User: The target is a core-binding (CB) domain-containing protein from Pseudomonadota. Where does this 73-residue minibinder sit on it?

Target: MSKLDQYLHAATRENTRLAYQSAVRHFEVMWGGRLPASTKSVLEYLAHYAASLSFSTLQQRLAALAQWHKTQGFADPTKDEKVRKLMRGIRASHPAQQKQAKPLELDQLEAVVRWLD

Starting binder: MDKLYKKIKKFIKKHNDDPEEVEELYDLALDYVENGMDDATFMLSAAYYLDDDDEQFEIFLMAYTLRKKVAAQ

This is the structural model for those sequences.
Amino acid sequence: MSKLDQYLHAATRENTRLAYQSAVRHFEVMWGGRLPASTKSVLEYLAHYAASLSFSTLQQRLAALAQWHKTQGFADPTKDEKVRKLMRGIRASHPAQQKQAKPLELDQLEAVVRWLD
Amino acid sequence: MDKLYKKIKKFIKKHNDDPEEVEELYDLALDYVENGMDDATFMLSAAYYLDDDDEQFEIFLMAYTLRKKVAAQ
């Protein structure tokens, strides 16, 4: 592992830890969910935020809940088929998540190609 | 560039034997590379599918490298 890779690794691990803490806090404190959570509680949480959060943020929140249960020694409620089906449905409803800078770049590239011909 | 996408998927298949989870993580890697997912979100999501810290960082490093190459085009 190069020196650059080592620094990237350390910075990424710290940011990931902060994101994990924030995600667990969002479920338990902001949403008011009980930990350990039931599959039903996880479904309700995801469905509630499906319209306001991006798919990648919802997936991050799901991953944080899974990690919490694993590290605390509880059964993981996130691995239920109903949760997988809900997340597939949410993804289908959010085909362009997060930032939309990429569509603008593609449009600019297509315009340049047309002008060259 | 097709080789790097295939390398990522091959790596995921090597370390997760659930075909559905392999596709889910691959799709998340595509989102990271092409659609601007942040580093921490991808790393935390990778931990959902891969148990080992080294595997999690390796998939991140491959996706990060690919993202830089895609952005340079």

Model: On a mostly helical surface. Binder helix 2 faces the target's basic Lys79, Arg84, Arg88 and Arg91, helix 3 covers the middle around target Tyr20 and Gln60, and helix 4 lies against target Leu8 and Thr12. All structures and outcomes here are computed predictions, untested by experiment.

User: What do the binder replacements N35T and A40N do together?

Model: Predicted binding is far weaker, so the starting binder remains the working design. Binder Asn35 has no stable partner, while Ala40 rests against target Asn15. Crowding at position 40 is plausible, but the mutant cannot be placed reliably and neither replacement is isolated.

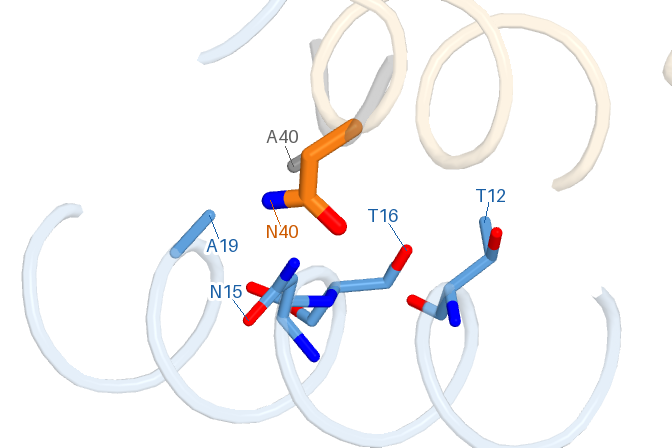
A40N overlaid on the earlier pose near target Thr12, Asn15, Thr16 and Ala19, with the old side chain gray, the new orange and target residues blue. Only one of the repeated predictions is pictured each time, with dashes for its possible hydrogen bonds; the text counts only contacts that most of the models share.

User: And N35G alone?

Model: It is predicted to be tolerated, but is not kept. Neither residue at this helix 2 position holds the target, and binder Thr41 leaves target Ser56 at no evident cost.

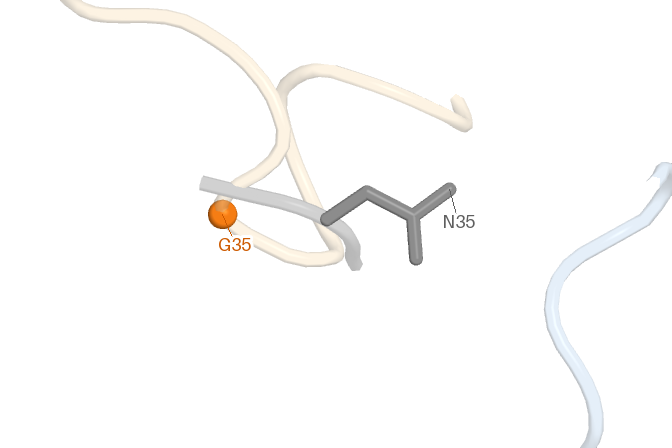
N35G, with the old binder overlaid on the new pose and no target residue close enough to draw.

User: What about S45M in helix 3?

Model: Predicted binding is much weaker. Binder Ser45 only grazes target Gln59, Gln60 and Ala63. Methionine presses against both glutamines, while binder Thr41 loses its hydrogen bond to target Gln60 and its contact with Ser56. The extra bulk probably disrupts a close polar fit.

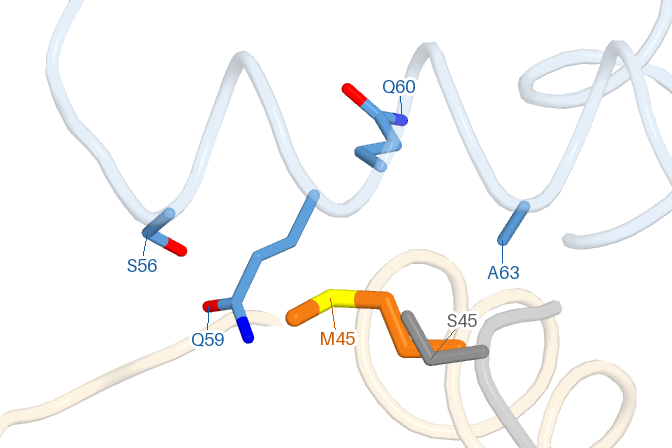
S45M among target Ser56, Gln59, Gln60 and Ala63.

User: How does E34Q fare?

Model: Predicted binding hardly changes, so the working design stands. This helix 2 position has no lasting contact, charged or neutral. The salt bridge from binder Asp31 to target Arg91 disappears, suggesting it is dispensable.

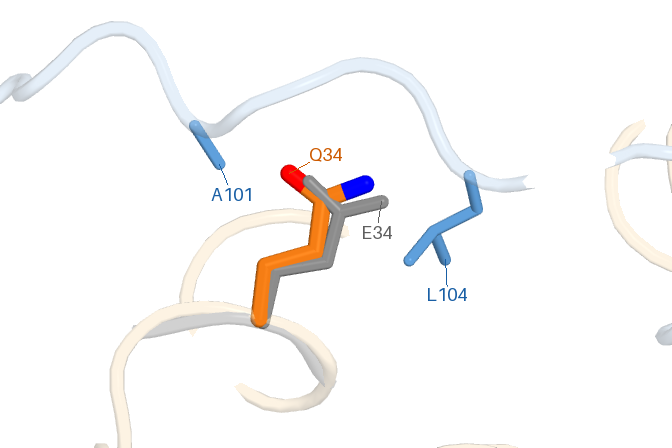
E34Q near target Ala101 and Leu104, with the old binder overlaid on the new pose.

User: And E34M with D51P?

Model: The pair is predicted to be tolerated, and is not adopted. In a shifted pose, binder Met34 reaches target Glu105 and Leu109, while proline removes the salt bridge from binder loop residue Asp51 to target Lys70. Binder Asp31 and Thr41 also lose polar links, so gains and losses may cancel.

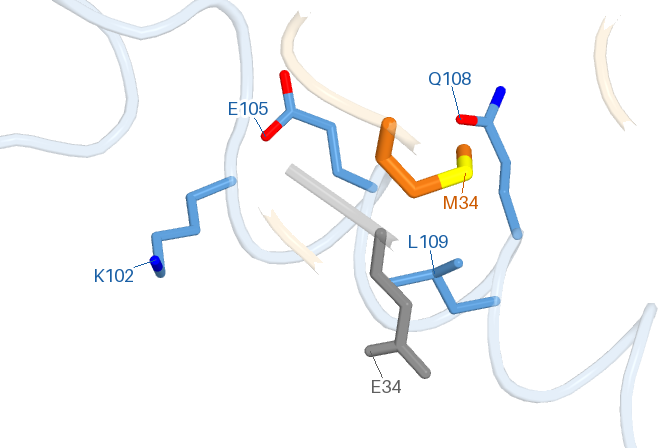
E34M beside target Lys102, Glu105, Gln108 and Leu109.

User: What does D51F do?

Model: It leaves predicted binding about level and is set aside. Phenylalanine lies against target Lys70 instead of pairing with its charge, apparently an even trade.

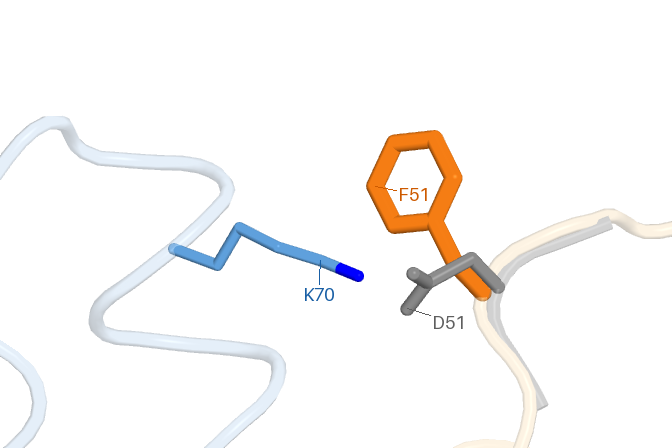
D51F beside target Lys70.

User: What about D53E with Y64R, both in helix 4?

Model: Predicted binding is stronger, and this mutant becomes the working design. Binder Asp53 has no regular partner, whereas the longer glutamate forms a salt bridge with target Arg13. Binder Arg64 lies against target Leu8, as the tyrosine does. Elsewhere, binder Leu28 gains target Phe55, though Asp31 and Thr41 lose polar links. The new bridge may help, but neither replacement can be credited alone.

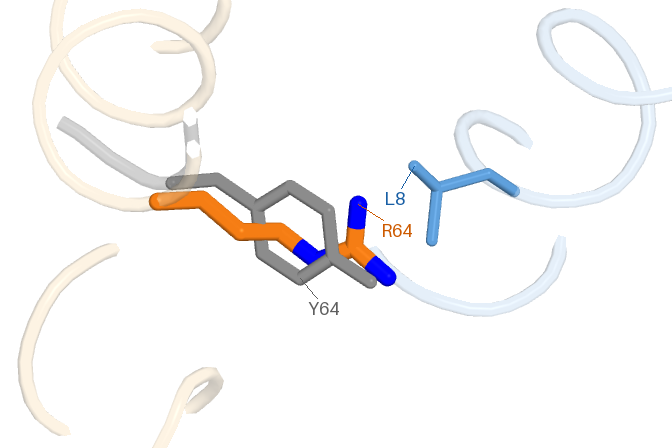
Y64R beside target Leu8.

User: How do A40H and F57H fare?

Model: They are predicted to be severely damaging. In the working design, binder Ala40 touches target Asn15, and binder Phe57 touches target His9. The mutant has no dependable placement, so contacts cannot explain the result. Both mutants that enlarge Ala40 fare badly, hinting at limited room, though each carries another replacement.

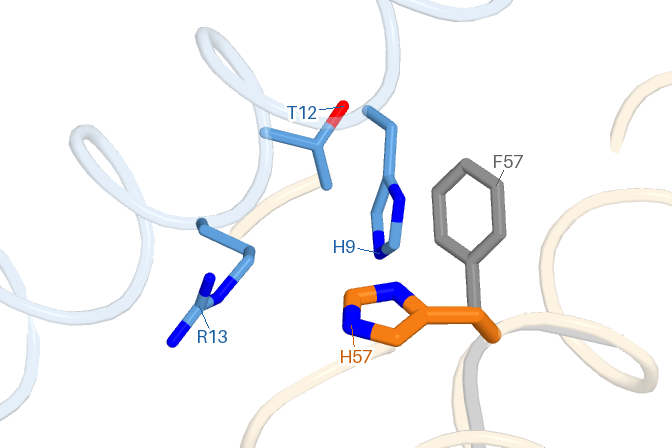
F57H overlaid on the earlier pose near target His9, Thr12 and Arg13.

User: And D51G?

Model: This is predicted to be advantageous, and joins the working design. The bridge to target Lys70 goes, as does the one from binder Glu20 to target Arg88. However, binder Glu24 pairs with target Arg84, and binder Thr41 regains its hydrogen bond to target Gln60. Since the proline and phenylalanine mutants bring no gain, glycine's flexibility may matter more than removing the charge, perhaps by letting the helices settle.

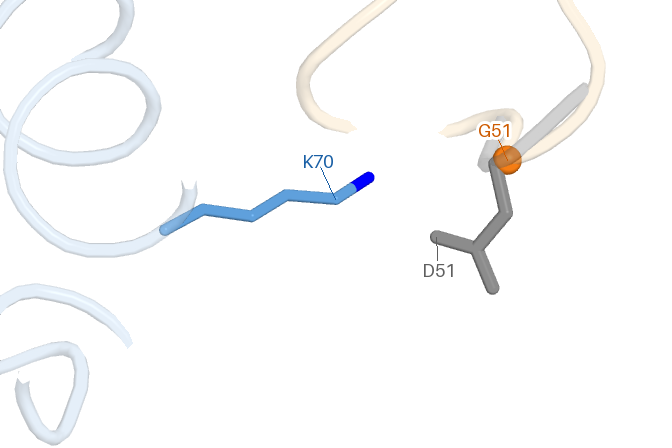
D51G near target Lys70.

User: What happens with M43R and E53D?

Model: Predicted binding is weaker. Binder Met43 covers target Thr12 and Thr16, while arginine leaves Thr16 for target Arg13, bringing like charges together. Binder Asp53 still bridges to that arginine and adds a hydrogen bond to target His9. Binder Thr41 and Tyr48 lose hydrogen bonds to target Gln60 and Thr78, so a disturbed central fit may be responsible.

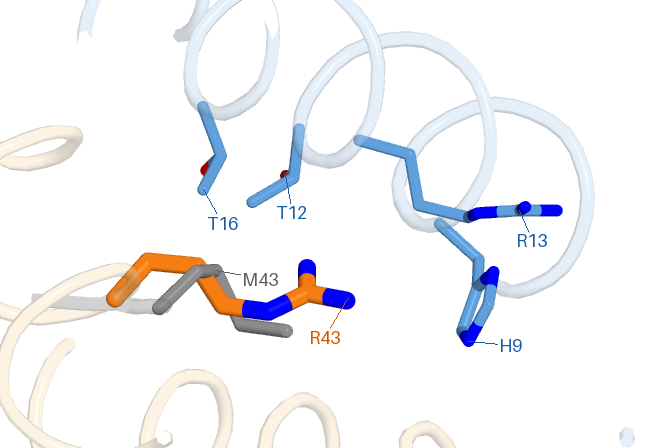
M43R among target His9, Thr12, Arg13 and Thr16.

User: And D27L with E55I?

Model: Predicted binding is essentially unchanged, and neither is kept. Binder Leu27 leans on target Arg91 just as aspartate does, so charge seems optional there. Binder position 55, in helix 4, has no persistent contact either way.

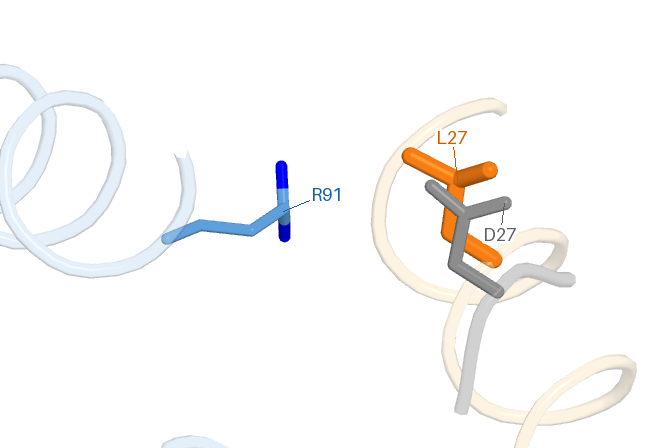
D27L beside target Arg91.

User: What about E24D with F57W?

Model: The mutant has stronger predicted binding and takes over as the working design. Shortening binder residue 24 moves its salt bridge from target Arg84 to Arg88, which binder Glu20 now also engages. Binder Trp57 keeps the phenylalanine's contacts with target Leu8, His9 and Thr12, but not Met1. Better charge pairing or the broader ring could explain the gain.

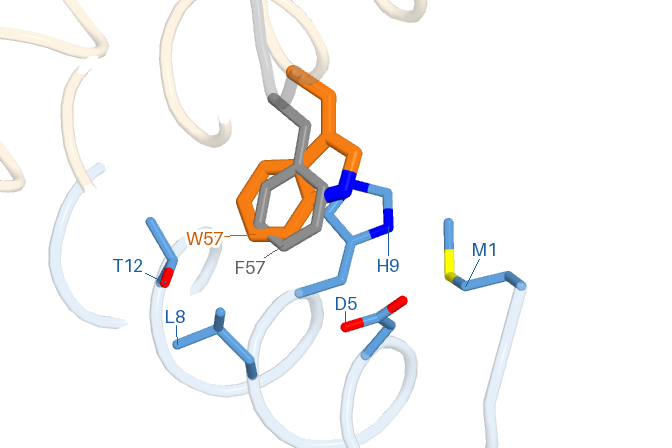
F57W near target Met1, Asp5, Leu8, His9 and Thr12.

User: How does A47M with W57F compare?

Model: It is predicted to be tolerated, without displacing the working design. Binder Met47 settles against target Gln67, which alanine only brushes, and Phe57 covers the same target residues as tryptophan. Either both rings serve, or methionine offsets a loss.

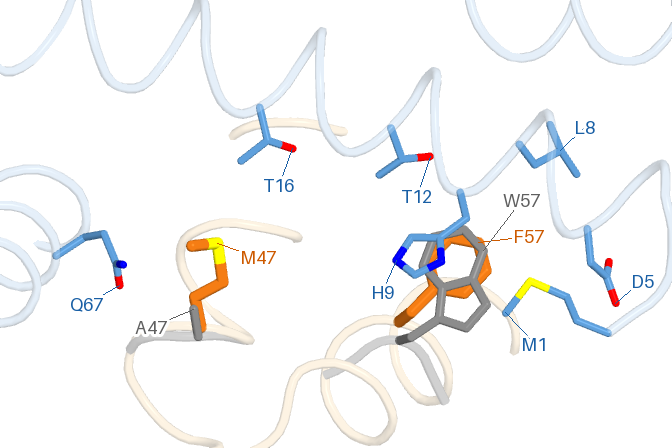
W57F and A47M with target Met1, Asp5, Leu8, His9, Thr12, Thr16 and Gln67.

User: And L44F with Y49W, in helix 3?

Model: Predicted binding is far weaker. Binder Leu44 fits against target Thr16, Ala19 and Tyr20, whereas phenylalanine trades Ala19 for Ala63, Ala64 and Gln67. Binder Trp49 presses on target Gln59, which tyrosine only skims. Meanwhile, binder helix 2 loses contacts with target Phe55, Lys79 and Arg91, suggesting that central bulk compromises the neighboring fit.

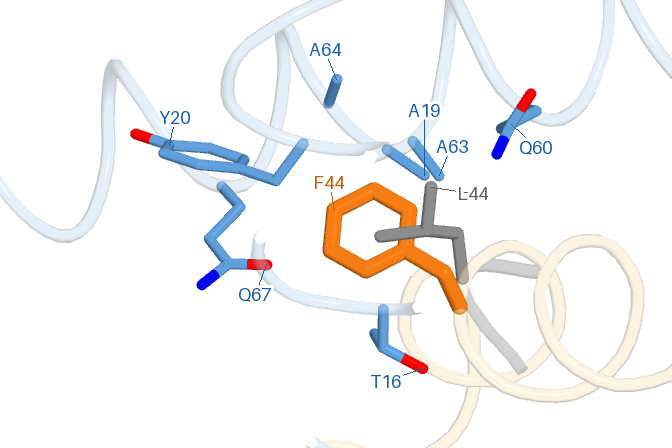
L44F among target Thr16, Ala19, Tyr20, Gln60, Ala63, Ala64 and Gln67.

User: What do E20Q and Y49S do?

Model: Together they are predicted to be damaging. Binder Gln20 stays against target Arg84 but lacks glutamate's salt bridge and backbone hydrogen bond to Arg88. Binder Ser49 gives up light contact with target Gln59 and Lys79. The lost charge is a plausible cause, though not an isolated one.

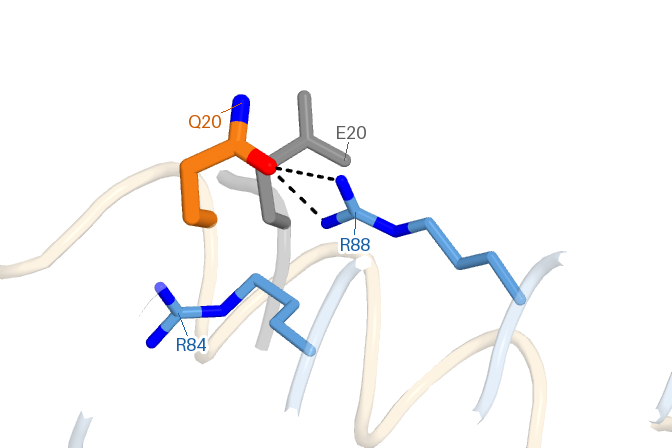
E20Q beside target Arg84 and Arg88.

User: And E20F with D27P?

Model: Weaker binding is predicted. Binder Phe20 lies against target Lys79 and Arg84 without holding Arg88, and binder Pro27 touches target Arg91 but loses the backbone hydrogen bond. Links from binder Glu21 to target Lys79 and binder Ser45 to target Gln59 also vanish. Lost charge pairing and proline's strain on helix 2 may both contribute.

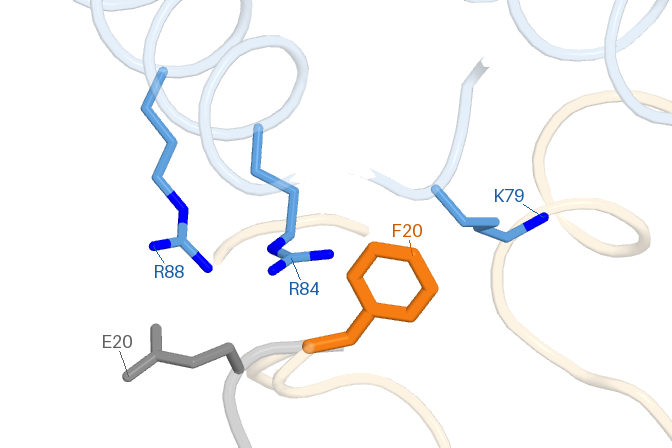
E20F near target Lys79, Arg84 and Arg88.

User: Which design is best overall?

Model: The working design carrying E24D, D51G, D53E, F57W and Y64R. Its predicted binding is far stronger than the starting binder's, and its interface is modelled with confidence.

Final binder: MDKLYKKIKKFIKKHNDDPEEVEDLYDLALDYVENGMDDATFMLSAAYYLGDEDEQWEIFLMARTLRKKVAAQ

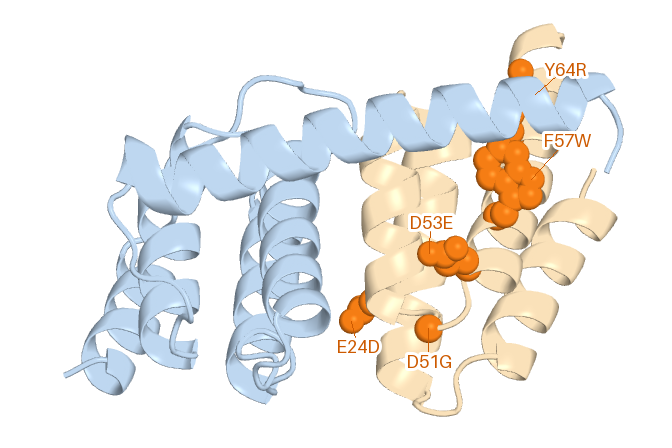
The final complex, with the target pale blue, the binder pale orange and side chains that differ from the start as orange spheres.

User: What does this target want from a binder?

Model: The predictions favor an acidic helix 2, with binder Glu20 and Asp24 pairing with target Arg88, binder Glu21 with target Lys79, and nonpolar Leu28 against target Phe55. Centrally, they favor binder Met43 and Leu44 for packing, small polar Thr41 and Ser45 for the target's glutamines, and Tyr48 for both packing and hydrogen bonds around target Thr78. A flexible glycine suits binder loop position 51, and aromatic rings at binder positions 57 and 60 cover the patch around target Thr12.

They disfavor methionine at binder position 45. With less certainty, because the replacements come in pairs, they also argue against enlarging binder Ala40 or Leu44, placing arginine at 43, removing the charge at 20 or putting proline in helix 2.